Nanobody design against a bacterial DUF262 domain-containing protein

The site on this bacterial DUF262 domain-containing protein posed a problem of mixed chemistry. Most of it lay in loops, where hydrophobic side chains sat among charged ones and exposed backbone offered hydrogen bonds. A binder had to cover the greasy parts without leaving polar groups buried and unpaired. All structures and binding effects described here were predicted from computer models, and none was measured.

Target sequence: MATLQQELIVRGEQVERVFINYQDKKYVVNRQYQRKLIWTIEEKQNFIDSIIKGFPIPIILLAEPLGRKDGTLEIIDGMQRMNAIMSFISNDFSFNGFYFDLNTFATTKDLLDRGVIDQKMPLLDRSQCLAIASYPVPLSIYEAAERDSVEEVFRRSVQAN

Starting nanobody (VHH) sequence: EVQLVESGGGLVQAGGSLRLFCAASGFTFDYEYTAWLRQAPGKRREWVALIKKDGKTYYADSVKDRFTISRDNAKNTVSLQMNSLKPEDTAIYFCARRDLSGSTLWGQGTQVTVSS

Backbone model:
Amino acid sequence: MATLQQELIVRGEQVERVFINYQDKKYVVNRQYQRKLIWTIEEKQNFIDSIIKGFPIPIILLAEPLGRKDGTLEIIDGMQRMNAIMSFISNDFSFNGFYFDLNTFATTKDLLDRGVIDQKMPLLDRSQCLAIASYPVPLSIYEAAERDSVEEVFRRSVQAN
Amino acid sequence: EVQLVESGGGLVQAGGSLRLFCAASGFTFDYEYTAWLRQAPGKRREWVALIKKDGKTYYADSVKDRFTISRDNAKNTVSLQMNSLKPEDTAIYFCARRDLSGSTLWGQGTQVTVSS
Repeated sequence: MATLQQELIVRGEQVERVFINYQDKKYVVNRQYQRKLIWTIEEKQNFIDSIIKGFPIPIILLAEPLGRKDGTLEIIDGMQRMNAIMSFISNDFSFNGFYFDLNTFATTKDLLDRGVIDQKMPLLDRSQCLAIASYPVPLSIYEAAERDSVEEVFRRSVQAN
Repeated sequence: EVQLVESGGGLVQAGGSLRLFCAASGFTFDYEYTAWLRQAPGKRREWVALIKKDGKTYYADSVKDRFTISRDNAKNTVSLQMNSLKPEDTAIYFCARRDLSGSTLWGQGTQVTVSS
């Protein structure tokens, strides 16, 4: 058996790409790592405001455990931040009374055309939707990681929060 | 250039009615819709009613059957008839218009206060 080399990759990933990966179920919630702290609508809205304004946001920690062959990544930290972005794009809540415009990029338009997501009205300005779609989400990806190492990363992230 | 100016706000007792007006000054470019939104003290802004260029109307559940949005193209105005007003309707009401580029033009808002 070859010795595993664990790799840490840090990059910004545009929200549009993150949404595509989320729809493709690339990001997986492991309930063993999940806490039950759920953001209020106001907290989600404050986070969306930070993205629109281009403010830095805290890094989202992801891991690809050793032996996983399906290309999925476990969310170690940042579940609420991920949920806030994904649910806003999906029209689950409004920002300043406006909903994300599902015509902003091809994936959301396809979901709208197929009736998977419904467009609620009124619409957030196209320029703000584009600013959201192109925002670089800071990701830390711990690839080919042993399960014990992934659990240690999770433990450290809970203590830091 | 287009400006939106709201009027018709004021103090009214619960169960009463008010009519808000949104006047667009200048010649308007094509647009998708005109909407009313409101923001109560300490609350998030929420949409109230919307009328598309083709005349189709939409309402938030909280105001359905009590409020009516209408348009007078000759006067370049959009109005919001508010009947059976409740204290929870107290808010600043904003007129907003979305143009075809996807930008929103805002009015400055008009205060509506509903007392019990």

Residues are numbered sequentially along each chain, without an antibody numbering scheme. In the starting model, binder Tyr33 in CDR1, Leu50 in CDR2 and framework Trp47 lay against target Met121 and Pro122. The binder's CDR3 ran along target Leu123 to Arg126 and reached Asp101, while its framework met target Gln45 and the loop from Asn96 to Phe98. Every substitution below was made in the binder, on the best design so far.

Mutant 1. The substitutions p.Arg98Val and p.Gly102Tyr were made together in CDR3. In simulations of the complex, this mutant was predicted to bind far less favorably than the starting design. Arg98 had formed a salt bridge with target Asp101, hydrogen-bonded to the backbone of Leu123 and Leu124, and rested against Leu123. Gly102 had shared a backbone hydrogen bond with target Arg126. The mutant could not be placed reliably on the target, and this pair alone could not show which substitution was responsible.

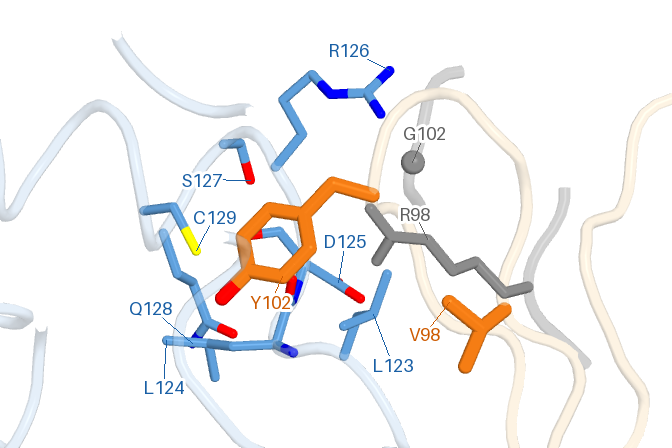
The p.Arg98Val and p.Gly102Tyr mutant laid onto the earlier pose near target Leu123 to Cys129, with old side chains in gray, new ones in orange and target residues in blue. Each close-up shows one of several predicted models, with close polar atoms joined by dashes; the description keeps to bonds found in a majority of the models.

Mutant 2. For p.Leu100Arg, in CDR3, the predicted affinity held roughly steady. Leucine had only grazed target Arg126, and arginine did the same, so the added positive charge probably stayed too peripheral to matter. Elsewhere, binder Arg44 lost its hydrogen bond to target Gln45 at no evident cost. The starting design was kept.

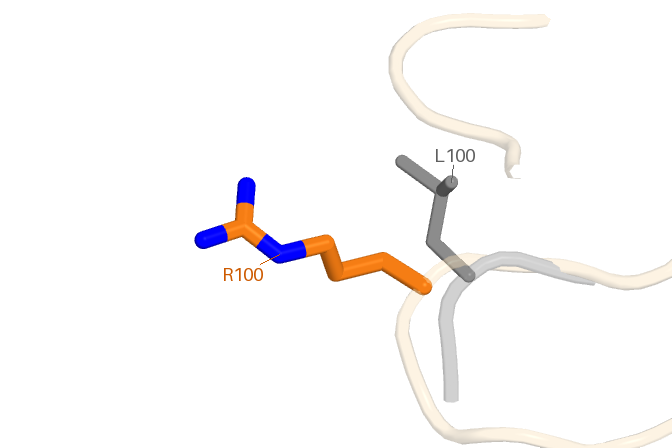
The p.Leu100Arg substitution, with no target residue close enough to be drawn.

Mutant 3. With p.Arg98Val alone, modelled binding deteriorated sharply relative to the best design so far. No dependable arrangement of the complex emerged, so this substitution was sufficient to produce a loss like that of the first mutant. Valine is short and uncharged, and its side chain could neither pair with target Asp101 nor donate hydrogen bonds to the backbone of Leu123 and Leu124.

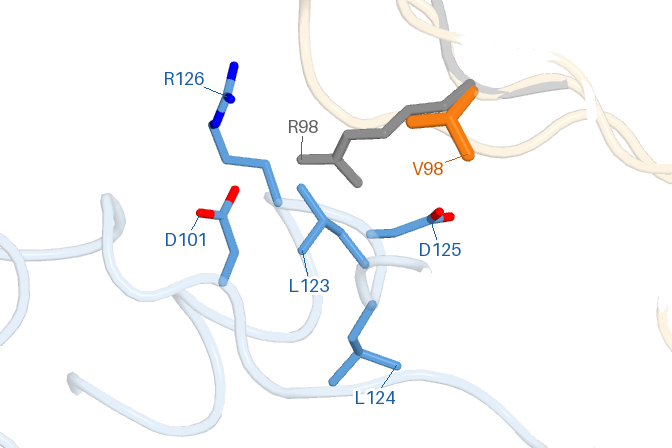
The p.Arg98Val mutant laid onto the earlier pose, with target Asp101 and Leu123 to Arg126.

Mutant 4. The p.Arg98Gly mutant was computed to bind far less favorably than the best design so far. Glycine removed the side chain that had linked target Asp101 to the Leu123 and Leu124 backbone, and the binder's position became uncertain. Since glycine needs almost no room, a clash from valine's branching was unlikely to be the whole explanation for the previous result. The loss of arginine's contacts fitted both.

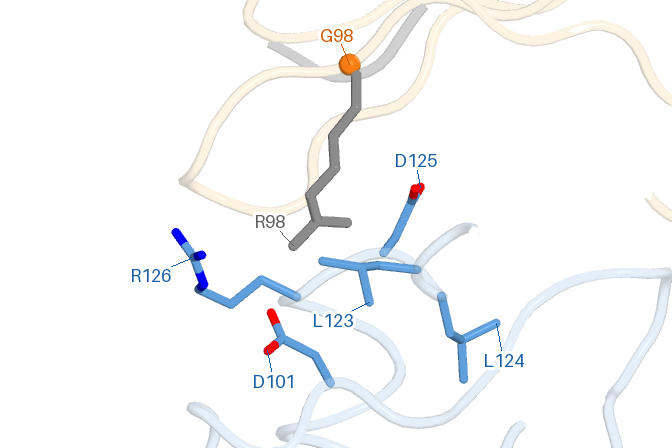
The p.Arg98Gly mutant laid onto the earlier pose, with target Asp101 and Leu123 to Arg126.

Mutant 5. For p.Tyr33Gly, in CDR1, the computed affinity declined steeply. Tyrosine had covered target Met121 and Pro122 and hydrogen-bonded to the backbone of Leu123, a good match for a stretch with nonpolar side chains beside exposed peptide groups. Glycine could supply neither the ring nor the hydroxyl, and the model gave no trustworthy complex.

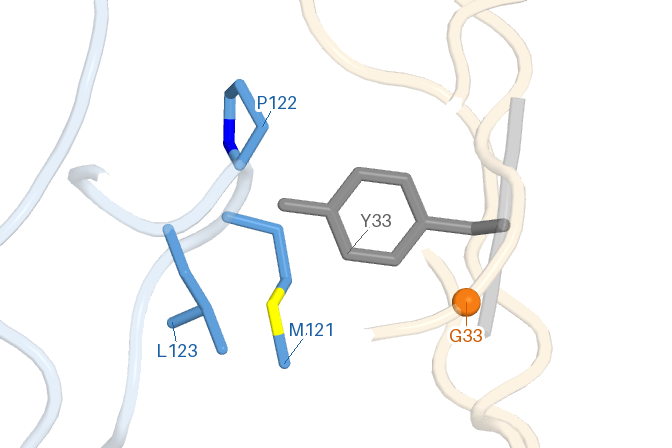
The p.Tyr33Gly substitution, with target Met121, Pro122 and Leu123.

Mutant 6. After p.Arg98Leu, predicted binding was much poorer than that of the best design so far. Leucine might have mimicked arginine's nonpolar contact with target Leu123, but it offered nothing to Asp101 or the neighboring backbone, and no convincing binding mode was found. This suggested that arginine's charged, hydrogen-bonding tip mattered, even though it sat near the like charge of target Arg126.

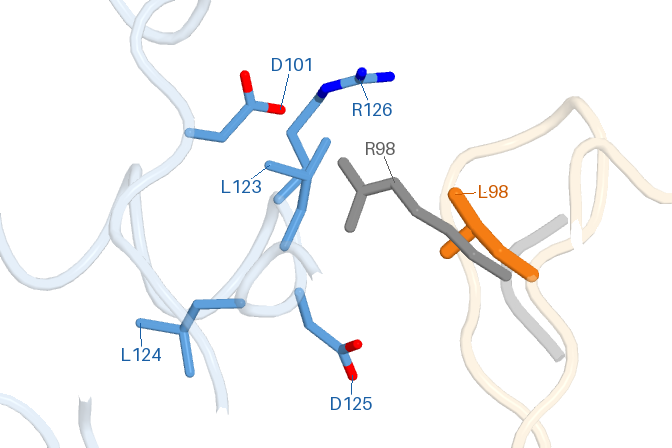
The p.Arg98Leu mutant laid onto the earlier pose, with target Asp101 and Leu123 to Arg126.

Mutant 7. In the modelled complex, p.Tyr33Ile bound far less favorably than the best design so far. Isoleucine offered hydrophobic bulk for target Met121 and Pro122, but lacked tyrosine's flat face and its hydrogen bond to the Leu123 backbone. The binder's placement was unresolved, which implied that a greasy side chain was not enough here.

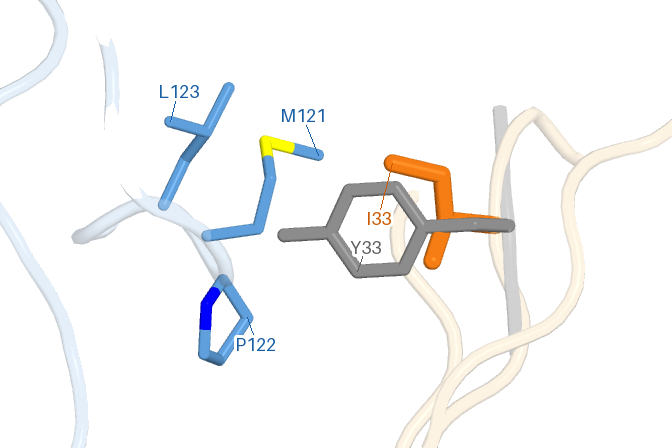
The p.Tyr33Ile mutant laid onto the earlier pose, with target Met121, Pro122 and Leu123.

Mutant 8. For p.Tyr33Met, the expected affinity fell a long way. Methionine is longer and more pliable than isoleucine and could in principle have molded itself to target Met121 and Pro122, yet it too yielded no reliable complex. Flexibility apparently did not replace a rigid ring that also held a hydroxyl against the Leu123 backbone.

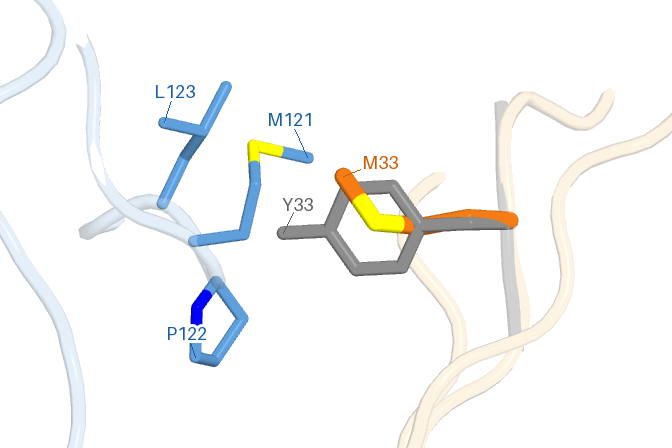
The p.Tyr33Met mutant laid onto the earlier pose, with target Met121, Pro122 and Leu123.

Mutant 9. With p.Tyr33Lys, modelled binding deteriorated severely against the best design so far. Lysine can donate hydrogen bonds, but it would have brought a charge and a floppy chain to the place where tyrosine's ring met target Met121 and Pro122. The model again failed to settle on an interface. Taken together, the substitutions at this position pointed to a need for tyrosine's shape, perhaps along with its hydroxyl.

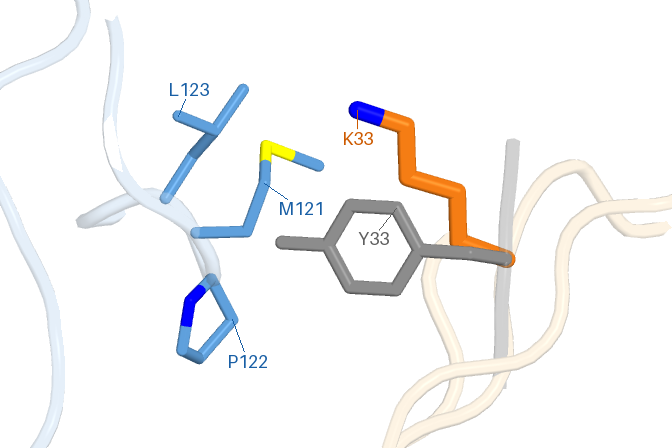
The p.Tyr33Lys mutant laid onto the earlier pose, with target Met121, Pro122 and Leu123.

Mutant 10. From simulations, the CDR3 mutant p.Ser101Gly was expected to bind about as favorably as the best design so far. Serine had hydrogen-bonded to target Arg126 through its own backbone, whereas glycine only brushed that residue. Neither the bond nor the serine side chain appeared to contribute much. The starting design remained the best.

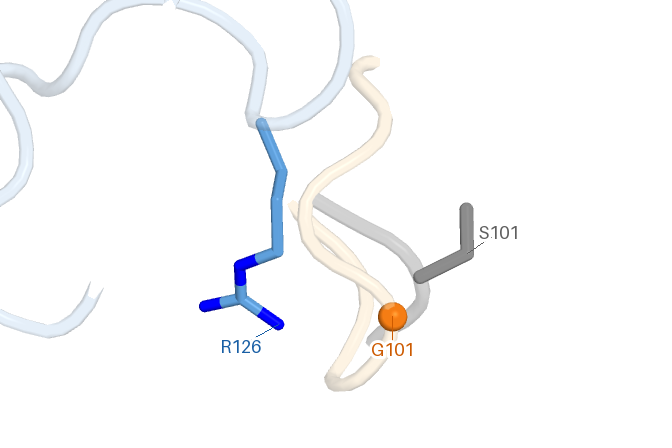
The p.Ser101Gly substitution, with target Arg126.

Mutant 11. For p.Ser103Thr, also in CDR3, the predicted affinity improved. Both residues made only marginal contact with target Asp125, so the contacts did not explain the gain. Threonine keeps the hydroxyl and adds a methyl branch that might have steadied the loop, although this was conjecture. The mutant became the best design so far, and Thr103 was carried forward.

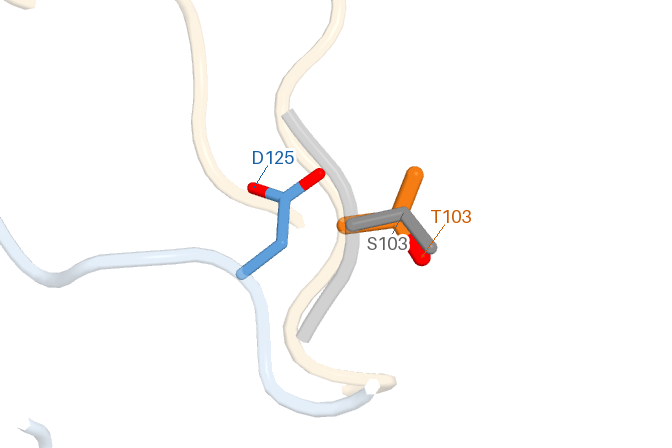
The p.Ser103Thr substitution, with target Asp125.

Mutant 12. When p.Glu32Tyr in CDR1 was combined with p.Arg98Tyr in CDR3, computed binding deteriorated greatly relative to the Thr103 design. Glu32 had been at the fringe of target Leu123, while Arg98 had held the salt bridge to Asp101 and the hydrogen bonds to the loop backbone. The mutant had no credible placement. Losing arginine was the likelier cause, given the earlier results at that position, but neither tyrosine was tested alone.

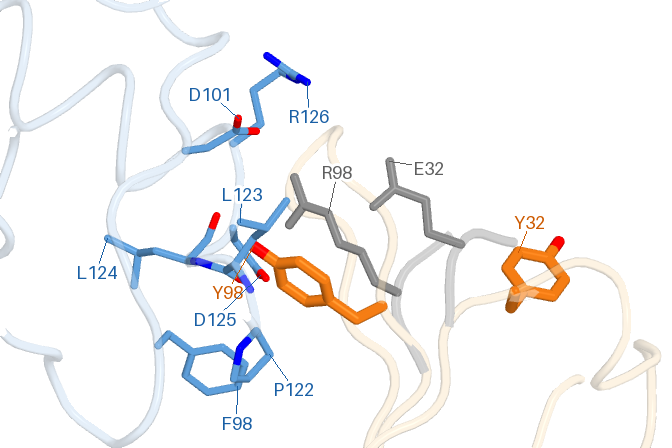
The p.Glu32Tyr and p.Arg98Tyr mutant laid onto the earlier pose, with target Phe98, Asp101 and Pro122 to Arg126.

Mutant 13. The CDR3 mutant carrying p.Leu100Lys and p.Gly102Tyr was predicted to bind more favorably than the best design so far. Position 100 had no lasting target contact as either leucine or lysine. Tyr102 kept glycine's backbone hydrogen bond with target Arg126 and also packed against that residue, a pairing that suits an aromatic ring and arginine's broad, positively charged side chain. Elsewhere, binder Arg44 gained a salt bridge with target Asp49, and binder Lys52 and Tyr58 came to rest on target Met121. The tyrosine offered the more direct explanation, but the gain could be credited only to the pair. Both substitutions were carried forward.

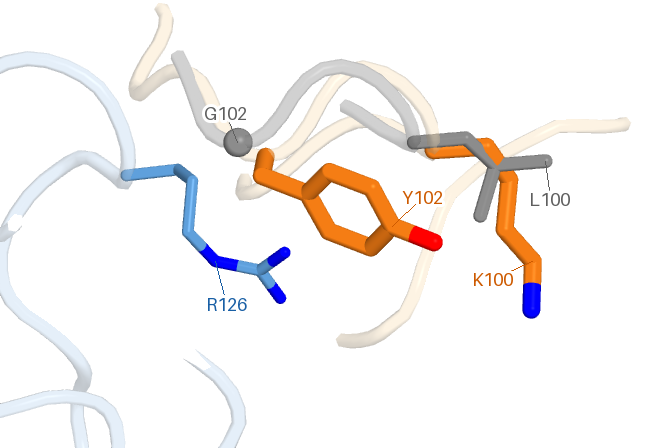
The p.Leu100Lys and p.Gly102Tyr substitutions, with target Arg126.

Mutant 14. For the reversion p.Thr103Ser, the predicted affinity was essentially unchanged. Serine, like threonine, only skimmed target Asp125. The earlier advantage of threonine was therefore not evident alongside Lys100 and Tyr102, and may have depended on the rest of the loop. The best design so far, with Thr103, was retained.

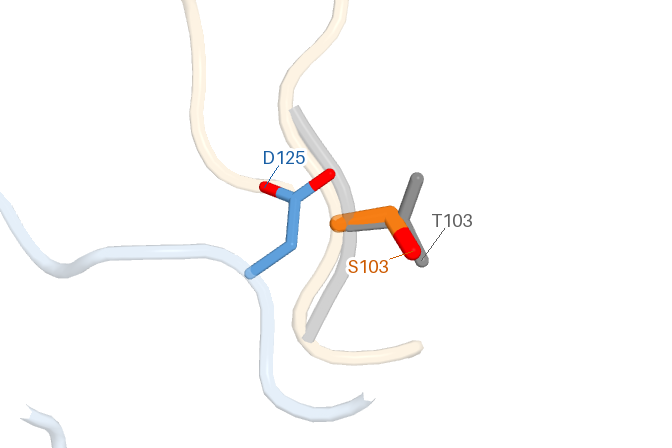
The p.Thr103Ser substitution, with target Asp125.

Mutant 15. With p.Tyr58Lys, in CDR2, modelled binding was far weaker than that of the best design so far. Tyr58 had lain against target Met121, and with lysine no well-defined complex was obtained. Aromatic rings pair well with methionine's polarizable sulfur, and a flexible, charged chain was probably a poor replacement at this spot. An effect on the binder's own structure could not be excluded.

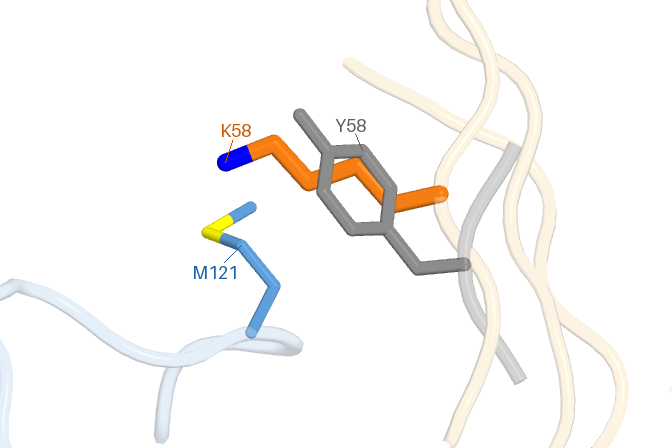
The p.Tyr58Lys substitution, with target Met121.

Mutant 16. Modelled with the target, the mutant combining p.Tyr33Trp and p.Tyr102Asp bound far less favorably than the best design so far. Tryptophan kept an aromatic ring for target Met121 and Pro122, but was bulkier and lacked the hydroxyl that had reached the Leu123 backbone. Aspartate offered a complementary charge to target Arg126 while giving up the ring that had rested on it. With no reliable model of the complex, the loss could not be assigned to either substitution.

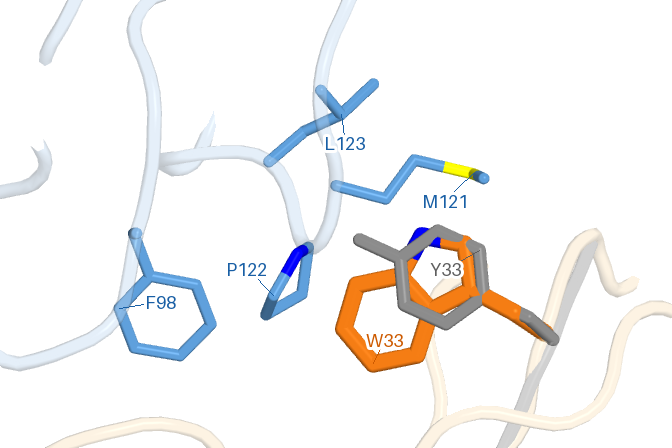
The p.Tyr33Trp substitution in the mutant laid onto the earlier pose, with target Phe98 and Met121 to Leu123.

Mutant 17. For p.Leu50Val, in CDR2, the computed affinity improved. Valine preserved leucine's packing on target Met121 and Pro122, and binder Trp47 gained a contact with target Tyr99. The smaller side chain may have let the neighboring tryptophan settle more closely while keeping the patch hydrophobic. The substitution was kept.

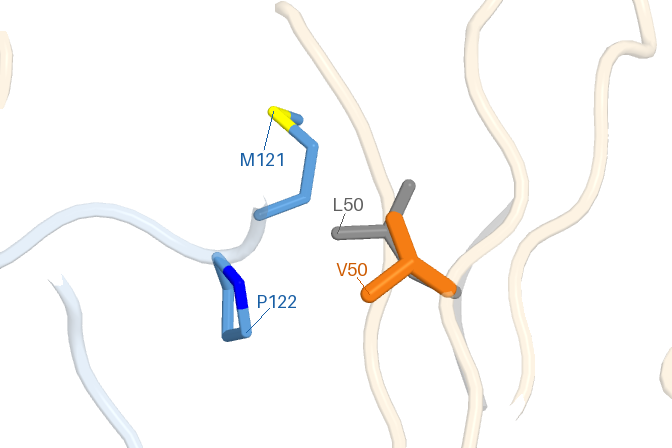
The p.Leu50Val substitution, with target Met121 and Pro122.

This last mutant was the best design overall, carrying p.Leu50Val, p.Leu100Lys, p.Gly102Tyr and p.Ser103Thr. It was predicted to bind far better than the starting nanobody, and its interface was modelled with confidence.

Final nanobody sequence: EVQLVESGGGLVQAGGSLRLFCAASGFTFDYEYTAWLRQAPGKRREWVAVIKKDGKTYYADSVKDRFTISRDNAKNTVSLQMNSLKPEDTAIYFCARRDKSYTTLWGQGTQVTVSS

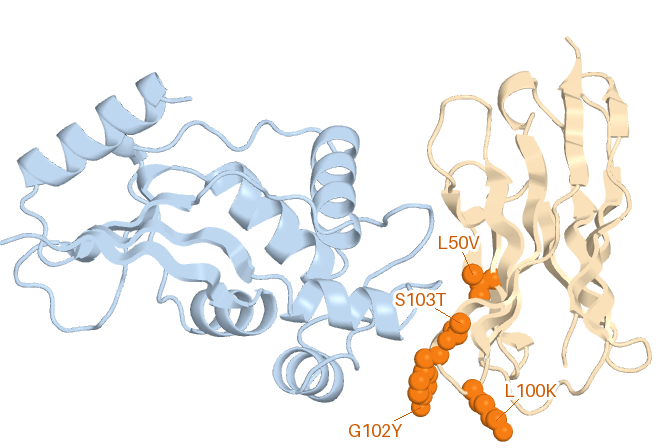
The whole final complex, with the target in pale blue, the binder in pale orange and the side chains that differ from the start as orange spheres.

The predictions favored two anchors on the binder. One was arginine at 98, pairing with target Asp101 and hydrogen-bonding to the backbone of Leu123 and Leu124. The other was tyrosine at 33, covering target Met121 and Pro122 while bonding to the Leu123 backbone. Around that same methionine and proline, they favored a compact hydrophobic residue, valine, at binder position 50 and tyrosine at 58. Tyrosine at 102 against target Arg126 was favored in combination with Lys100. Binder positions 100, 101 and 103 tolerated the changes tried and looked the freest to vary.

Other contacts in the final model were never tested by substitution. Binder Leu37, Arg45, Trp47 and Trp106 lined the target loop from Asn96 to Tyr99, binder Arg44 formed a salt bridge with target Asp49, and binder Thr104 hydrogen-bonded to target Asp125. The changes that the predictions argued against were small or nonpolar replacements for binder Arg98, glycine, aliphatic or positively charged replacements for Tyr33, and lysine in place of Tyr58.